Side-chain swaps in a minibinder for an archaeal ACT domain-containing protein

The target is an ACT domain-containing protein from Archaea.

Target sequence: MTQQFEIFVQNKPGDVSRIAEALSRNSVNIRGISTDLGSPRPMVRIVTDDDASTRSALRAANMEFSEREIDVVSLPDRPGELSKVTKVLSKSGINIESMFILGTHGNNVSEVAISTDDGTRAREILSKYI

Starting binder sequence: SEISAKQFAAMSEEDQQRYIFLQNFLSILQLEAEKASGKQRKELKAQKKQVRAKMAALIEKGANQ

The two are predicted to dock like this:
């Protein structure tokens, strides 16, 4: 099960650099990274290719973080494929909490990280895309 | 468009922030391309290619420092 890591920061110079340095020790690849620095609790969000190594690296650096399960869907690189996914989830009453594009593992496939309010049902509904 | 943690750590903090901005912009362009018609979609795909090239240049810049 793929994890999104949410690393809590003080929104000060060096925050992203310290996270990058911590991760660099464990040969992880960053599949996606985003920031939410304007909120009451600023954070950096990261998805990598090795959850266990990521967790270990952040702990060794004594960083405060949380994890949440996400669905990584693999879509044909064709028009309308992402819209099909979002419509199916919406029709099932599942709320998409966050979504962002990850790196491509092949020329014909796009990967999307999706966080929902019902990960178990979302995973079942999206099984042909996972 | 994966980047190793070592490649990312080799960037300056300013360039790391630019990389994150560009990655978010790719997500926006992908979503817009899904909604777009043929000509607009081709233009959006060209923009994604330019953004990916800028991200690759940031990686190369960090490797040379």
């Amino acid at each position: 099960m793929t994890q999104q890591f949410e690393i809590f920061v003080q929104n000060k110079p060096g925050d992203v650099s310290r996270i990058a340095e911590a991760l660099s020790r464990n040969s992880v690849n960053i599949r996606g990274i985003s920031t939410d620095l304007g909120s009451p609790r600023p954070m950096v969000r990261i998805v990598t290719d090795d959850d266990a190594s990521t967790r270990s690296a952040l702990r060794a650096a004594n960083m405060e973080f949380s994890e949440r399960e996400i669905d990584v869907v693999s879509l044909p690189d064709r028009p309308g494929e992402l819209s099909k996914v979002t419509k199916v989830l919406s029709k099932s009453g599942i709320n998409i909490e966050s979504m962002f594009i990850l790196g491509t593992h092949g020329n014909n496939v796009s990967e999307v990280a999706i966080s929902t309010d019902d990960g178990t049902r979302a995973r079942e509904i999206l099984s042909k895309y996972i | 468009s994966e980047i190793s943690a070592k490649q990312f750590a080799a960037m300056s903090e300013e360039d790391q922030q630019r990389y994150i901005f560009l990655q978010n912009f790719l997500s926006i362009l992908q979503l817009e391309a899904e909604k777009a018609s043929g000509k607009q979609r081709k233009e959006l795909k060209a923009q994604k290619k330019q953004v990916r090239a800028k991200m690759a240049a940031l990686i190369e810049k960090g490797a040379n420092q």

All structures and binding effects described here are computed predictions, and none has been measured.

Problem 1. The starting binder, our first parent sequence, receives S1D+L31I+K35F. Its Ser1 grazes target Gly103, Leu31 rests on target Leu82, and Lys35 has no steady partner. How does predicted affinity respond?

Solution. Predicted affinity decreases, and the swaps are dropped. The variant cannot be placed reliably on the target, so contacts offer no explanation.

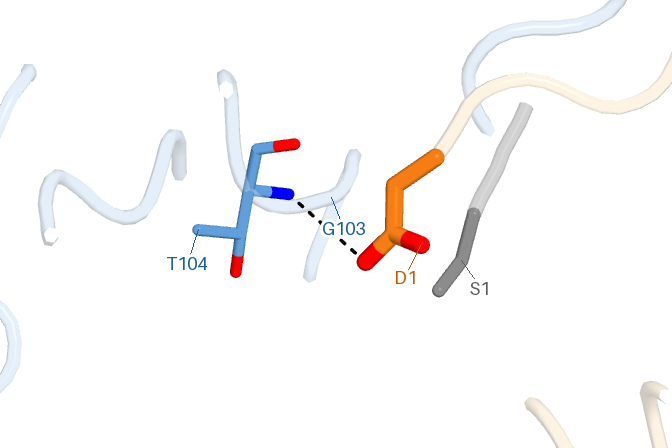
S1D near target Gly103 and Thr104, with the old side chain gray, the new one orange and target residues blue. In every panel, a dashed line is a polar contact in that particular model; the text counts only contacts that most of the models share.

Problem 2. Consider A5W+A9F+S27I. In the binder's first helix, Ala5 lies against target Leu23 and Ser24, and Ala9 against target Ala20. In its second, Ser27 hydrogen-bonds to the backbone of target Ile101. What happens?

Solution. The predicted loss is large, with no credible bound structure, and the parent sequence stays. The rings may crowd the first helix away, and isoleucine lacks serine's hydroxyl.

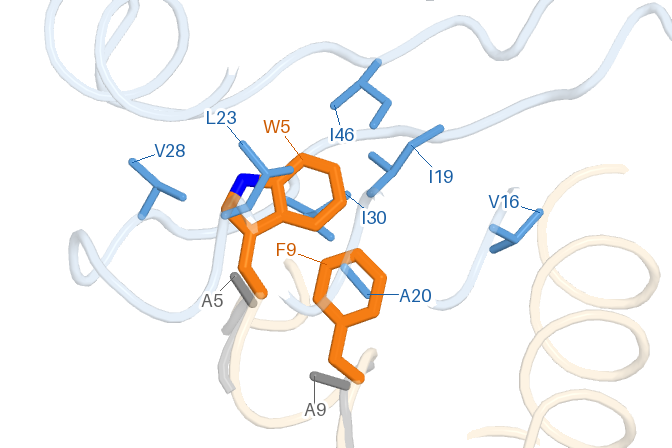
A5W+A9F overlaid on the earlier pose, near target Ala20, Leu23 and Ile30.

Problem 3. This step makes A5Q+F8V+R52S. Binder Ala5 shares a backbone hydrogen bond with target Val28, Phe8 nestles among target Val16, Ala20, Ile30 and Ile33, and Arg52 in the third helix brushes target Thr104. How does the variant fare?

Solution. It greatly underperforms in silico and is discarded. Its placement is uncertain, but valine is plausibly too small for the hydrophobic patch that phenylalanine covers.

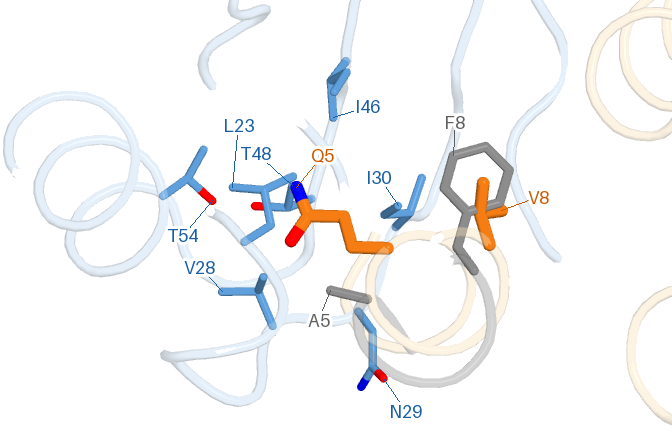
A5Q+F8V overlaid on the earlier pose, near target Leu23, Val28 and Ile30.

Problem 4. What does K6E+F8L+I20L do? Binder Lys6 touches target Ser24, Phe8 covers the hydrophobic patch, and Ile20 in the second helix meets target Val16, Ile33 and Thr35.

Solution. Predicted affinity falls sharply, and nothing is kept. No dependable structure emerges. Both leucines preserve hydrophobicity, so shape may matter here, although the charge reversal could also contribute.

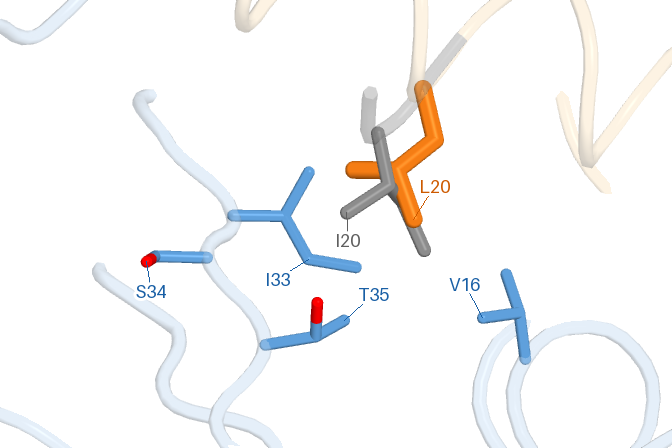
I20L beside target Val16, Ile33, Ser34 and Thr35.

Problem 5. Take E2Y+Q16M+E34S. Glu2, in the binder's opening loop, contacts target Asn29 and Arg31, close to target Asp49. On the second helix, Gln16 touches target Val16 and Ser17, while Glu34 meets target Leu82 and bonds to the target's Glu81 backbone. What is expected?

Solution. A large predicted gain makes this the parent sequence. Tyr2 hydrogen-bonds to target Arg31 and reaches target Gly103, Met16 adds target Ala20, and Ser34 only skims a target loop. Relief of repulsion from Asp49 and extra nonpolar packing are likely reasons, though no swap is isolated.

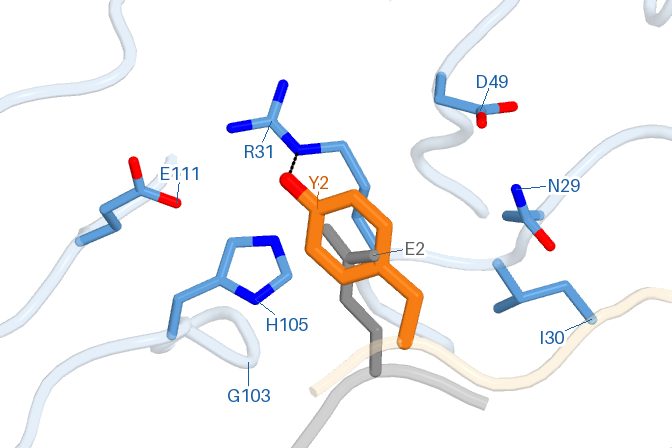
E2Y among target Asn29, Arg31, Asp49 and Gly103.

Problem 6. Next comes A5M+L31A+A36L. Binder Ala5 sits against target Leu23, Ser24 and Val28, Leu31 contacts target Leu82, and loop residue Ala36 grazes target Pro79. Which way does the prediction move?

Solution. The modelled interaction gets weaker, so the parent sequence stands. Met5 adds target Ala20 and Ile30, and Leu36 settles on Pro79. However, Ala31 loses Leu82, and binder Arg41 loses a salt bridge to target Asp77, which may outweigh the additions.

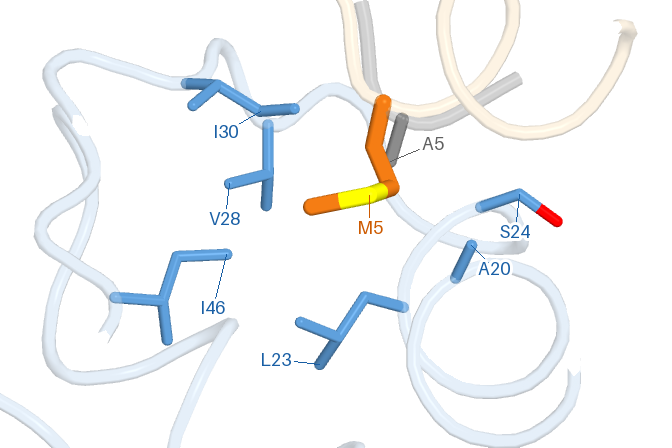
A5M among target Ala20, Leu23, Val28 and Ile30.

Problem 7. How does Y2Q+F8L+L31W compare? Binder Tyr2 engages target Asn29, Arg31 and Gly103, Phe8 occupies the hydrophobic patch, and Leu31 leans on target Leu82.

Solution. Predicted affinity decreases greatly, and the variant is set aside. Gln2 retains only packing against Arg31, and Leu8 misses target Val16 and Ile33. Trp31 spreads onto target Thr86 and Met99, apparently without making up for the two lost rings.

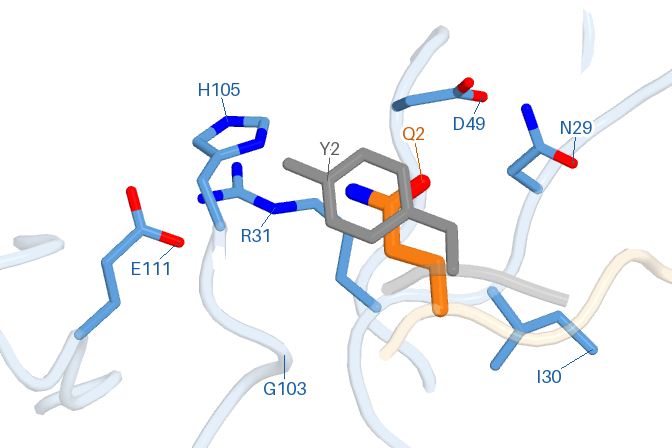
Y2Q beside target Asn29, Arg31 and Gly103.

Problem 8. The swaps are I3N+F8M+S27M. Binder Ile3 pairs its backbone with target Ile30 and packs against it, Phe8 covers the patch, and Ser27 bonds to target Ile101. What follows?

Solution. A large predicted loss leaves the parent sequence unchanged. Asn3 keeps just the backbone bond, and Met8 touches only Ile30. Met27 reaches target Leu82, Met99, Phe100, Ile101 and Val112, suggesting that packing there cannot replace coverage of the patch.

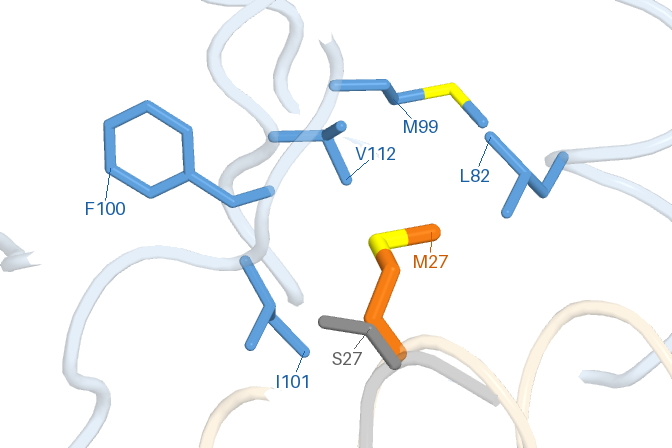
S27M near target Leu82, Met99 and Ile101, with the old binder overlaid on the new pose.

Problem 9. Q23F+N24Q+K35F alters the binder's second helix. Gln23 touches target Gly32 and bonds to the backbone of target Ile33, Asn24 brushes target Ile33 and Ser34, and Lys35 lacks a stable contact. What is the result?

Solution. Predicted affinity rises, and all three swaps carry forward. Phe23 lies on target Gly32 and Leu102, Gln24 on target Ser34, and Phe35 on target Ser83. Having no side chain, glycine may leave room for a ring against the target strand, though the gain belongs to the set.

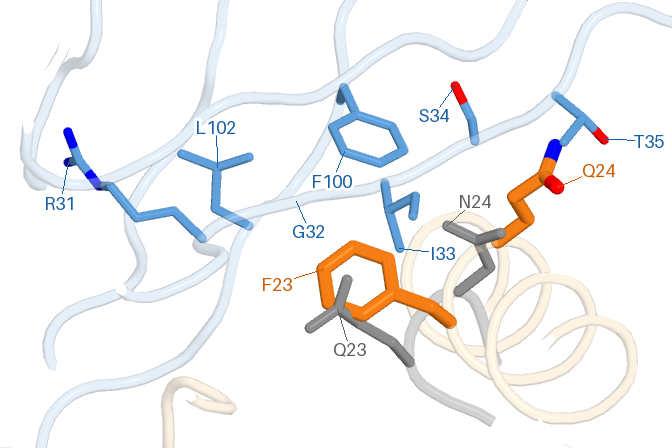
Q23F+N24Q beside target Gly32, Ser34 and Leu102.

Problem 10. Now try E13H+S27D+R41Y. Binder Glu13 and Ser27 bond to the backbones of target Gly14 and Ile101 respectively, and Arg41 in the third helix rests on target Pro79. Does predicted affinity change?

Solution. Predicted affinity falls, and the swaps are abandoned. Tyr41 hydrogen-bonds to target Asp77 and Arg78, and Asp27 keeps the Ile101 bond, but His13 loses the Gly14 bond. That loss, or placing a charge against nonpolar target Phe100 and Ile101, could be responsible.

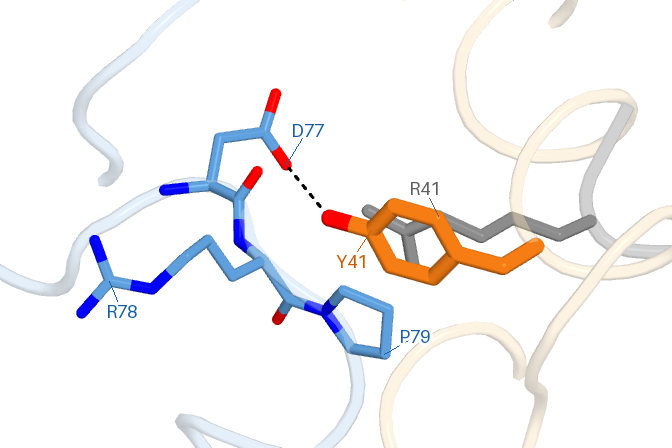
R41Y beside target Asp77, Arg78 and Pro79.

Problem 11. What comes of S1Y+A5W+A9L? Binder Ser1 bonds to the backbone of target Thr104, Ala5 adjoins target Leu23 and Val28, and Ala9 meets target Ala20.

Solution. The modelled interaction gets much weaker, and the parent sequence is retained. Tyr1 loses the hydrogen bond, Leu9 adds target Glu21, and Trp5 reaches as far as target Ile19 and Ile46. Binder Met16 loses Ala20. The contacts alone hardly explain so large a loss; bulk on the first helix may strain the fit.

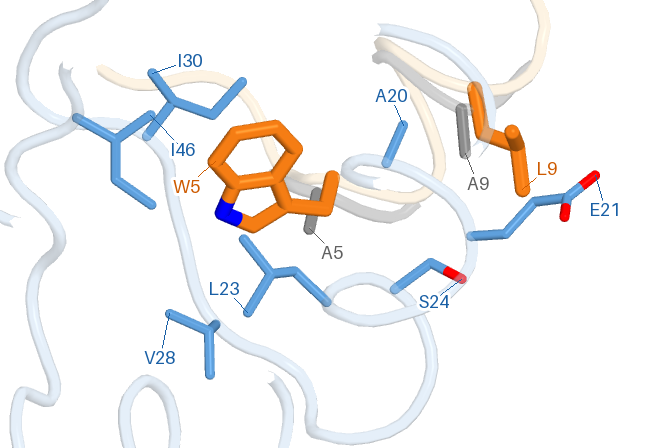
A5W+A9L among target Ala20, Glu21, Leu23 and Ile46.

Problem 12. This step introduces F8M+E13N+Q17I. Binder Phe8 fills the patch, Glu13 bonds to target Gly14, and Gln17 lightly touches target Val16. How does it perform?

Solution. In silico it underperforms by a wide margin and is dropped. No trustworthy complex is available, but flexible methionine may again be a poor substitute for a flat ring.

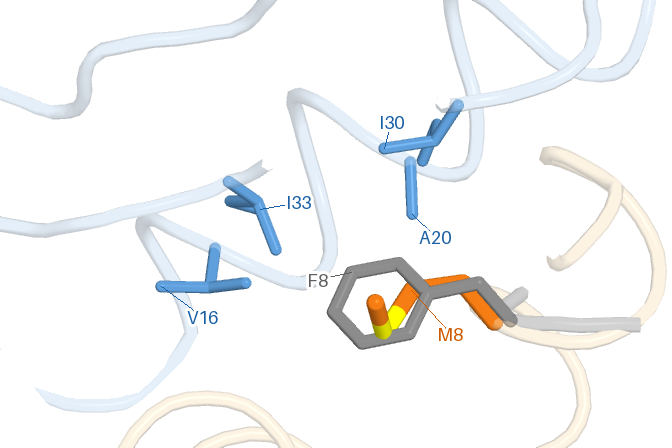
F8M among target Val16, Ala20, Ile30 and Ile33.

Problem 13. Consider A5L+I20Q+F23R. Binder Ala5 abuts target Leu23, Ile20 spans target Val16 and Ile33 through Thr35, and Phe23 covers target Gly32 and Leu102. What is predicted?

Solution. There is a steep predicted loss, so none is adopted. The bound arrangement is unresolved. Polar groups in nonpolar packing sites and crowding at position 5 are both possible causes.

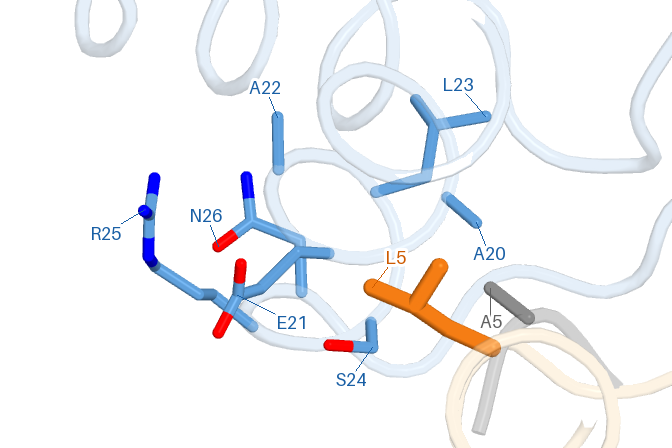
A5L overlaid on the earlier pose, near target Ala20, Leu23 and Ser24.

Problem 14. What about E13D+M16V+F35N? Binder Glu13 bonds to target Gly14, Met16 lies across target Val16, Ser17 and Ala20, and Phe35 touches target Ser83.

Solution. Predicted affinity decreases substantially, and the parent sequence holds. Asp13 bonds to Ser17 instead, the new valine reaches only target Val16, and Asn35 scarcely meets Ser83. The smaller side chains probably give up too much packing.

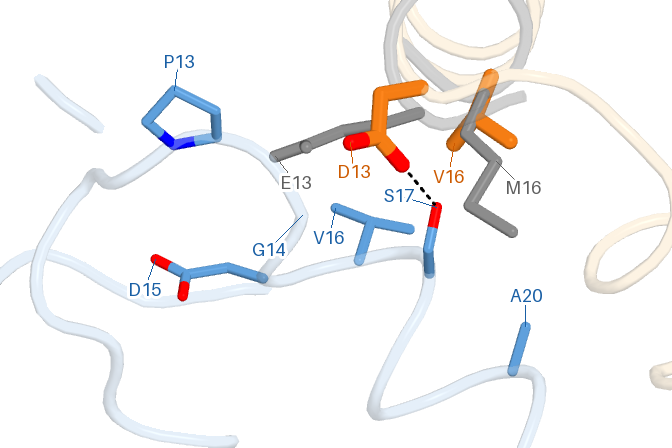
E13D+M16V near target Gly14, Val16, Ser17 and Ala20.

Problem 15. Take S1D+L31I+R52Q. Binder Ser1 bonds to the backbone of target Thr104, Leu31 contacts target Leu82, and Arg52 grazes Thr104. Which way does this go?

Solution. The modelled interaction gets stronger, giving a new parent sequence. Asp1 lies against target Thr104 and His105, Ile31 adds target Met99, and Gln52 remains peripheral. Binder Leu26 now touches target Ile101, and Gln30 bonds to target Ser110, suggesting a better-seated second helix. All the swaps rejected in step 1 are now present, so their effect seems to depend on the surrounding sequence.

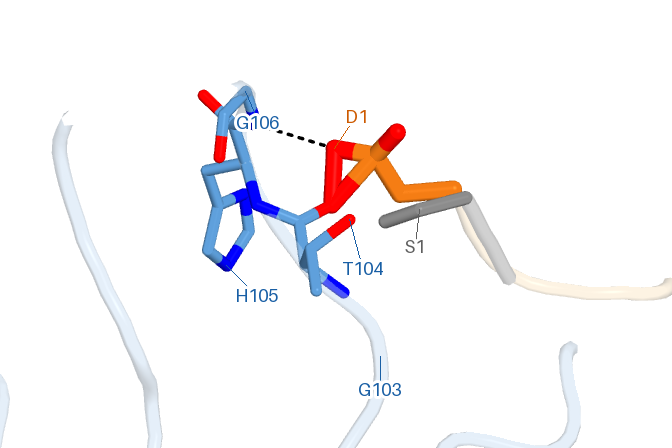
S1D beside target Thr104 and His105.

Problem 16. The swaps are F8L+F35D+R41G. Binder Phe8 covers the patch, Phe35 rests on target Leu82 and Ser83, and Arg41 touches target Pro79 and forms a salt bridge with target Asp77. What happens?

Solution. Predicted affinity falls steeply, and the variant is rejected. Leu8 again misses target Val16 and Ile33, Asp35 trades packing for a hydrogen bond to Ser83, and Gly41 makes no lasting contact. Each may contribute.

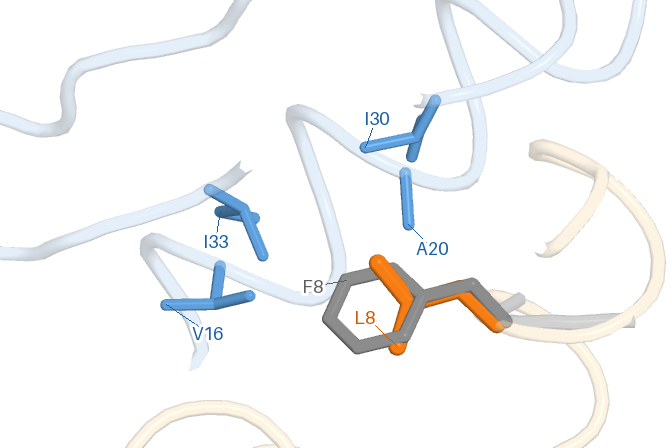
F8L among target Val16, Ala20, Ile30 and Ile33.

The best design combines steps 5, 9 and 15, and far outperforms the starting binder in silico.

Final sequence: DYISAKQFAAMSEEDMQRYIFLFQFLSILQIEASFASGKQRKELKAQKKQVQAKMAALIEKGANQ

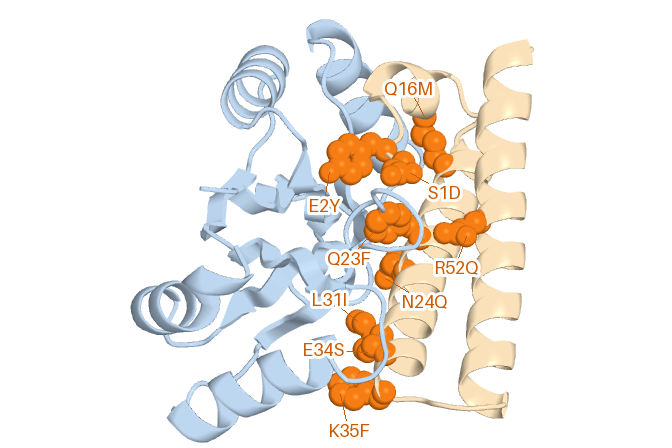
The final complex, with the target pale blue, the binder pale orange and side chains that differ from the start as orange spheres.

Because the swaps come in groups, preferences at single positions are inferences. The predictions favor a hydrophobic core of binder Phe8, Met16 and Ile20 over target Val16, Ala20, Ile30 and Ile33, flanked by small alanines at binder positions 5 and 9. Every replacement of Phe8 accompanies a large predicted loss, and every enlargement of Ala5 accompanies a predicted loss too. Nearby, the favored designs keep backbone bonds from binder Ile3 and Ala5 to target Ile30 and Val28, and place the aromatic, hydrogen-bonding Tyr2 against target Arg31.

Further along the binder, the predictions favor Phe23 over target Gly32, with nonpolar Ile31 and Phe35 around target Leu82. They retain polar links from binder Glu13, Ser27 and Arg41 to target Gly14, Ile101 and Asp77 respectively. They argue against an acidic residue near target Asp49, bulk at the two alanines, and smaller or polar residues in the core, even when the same variant gains contacts elsewhere.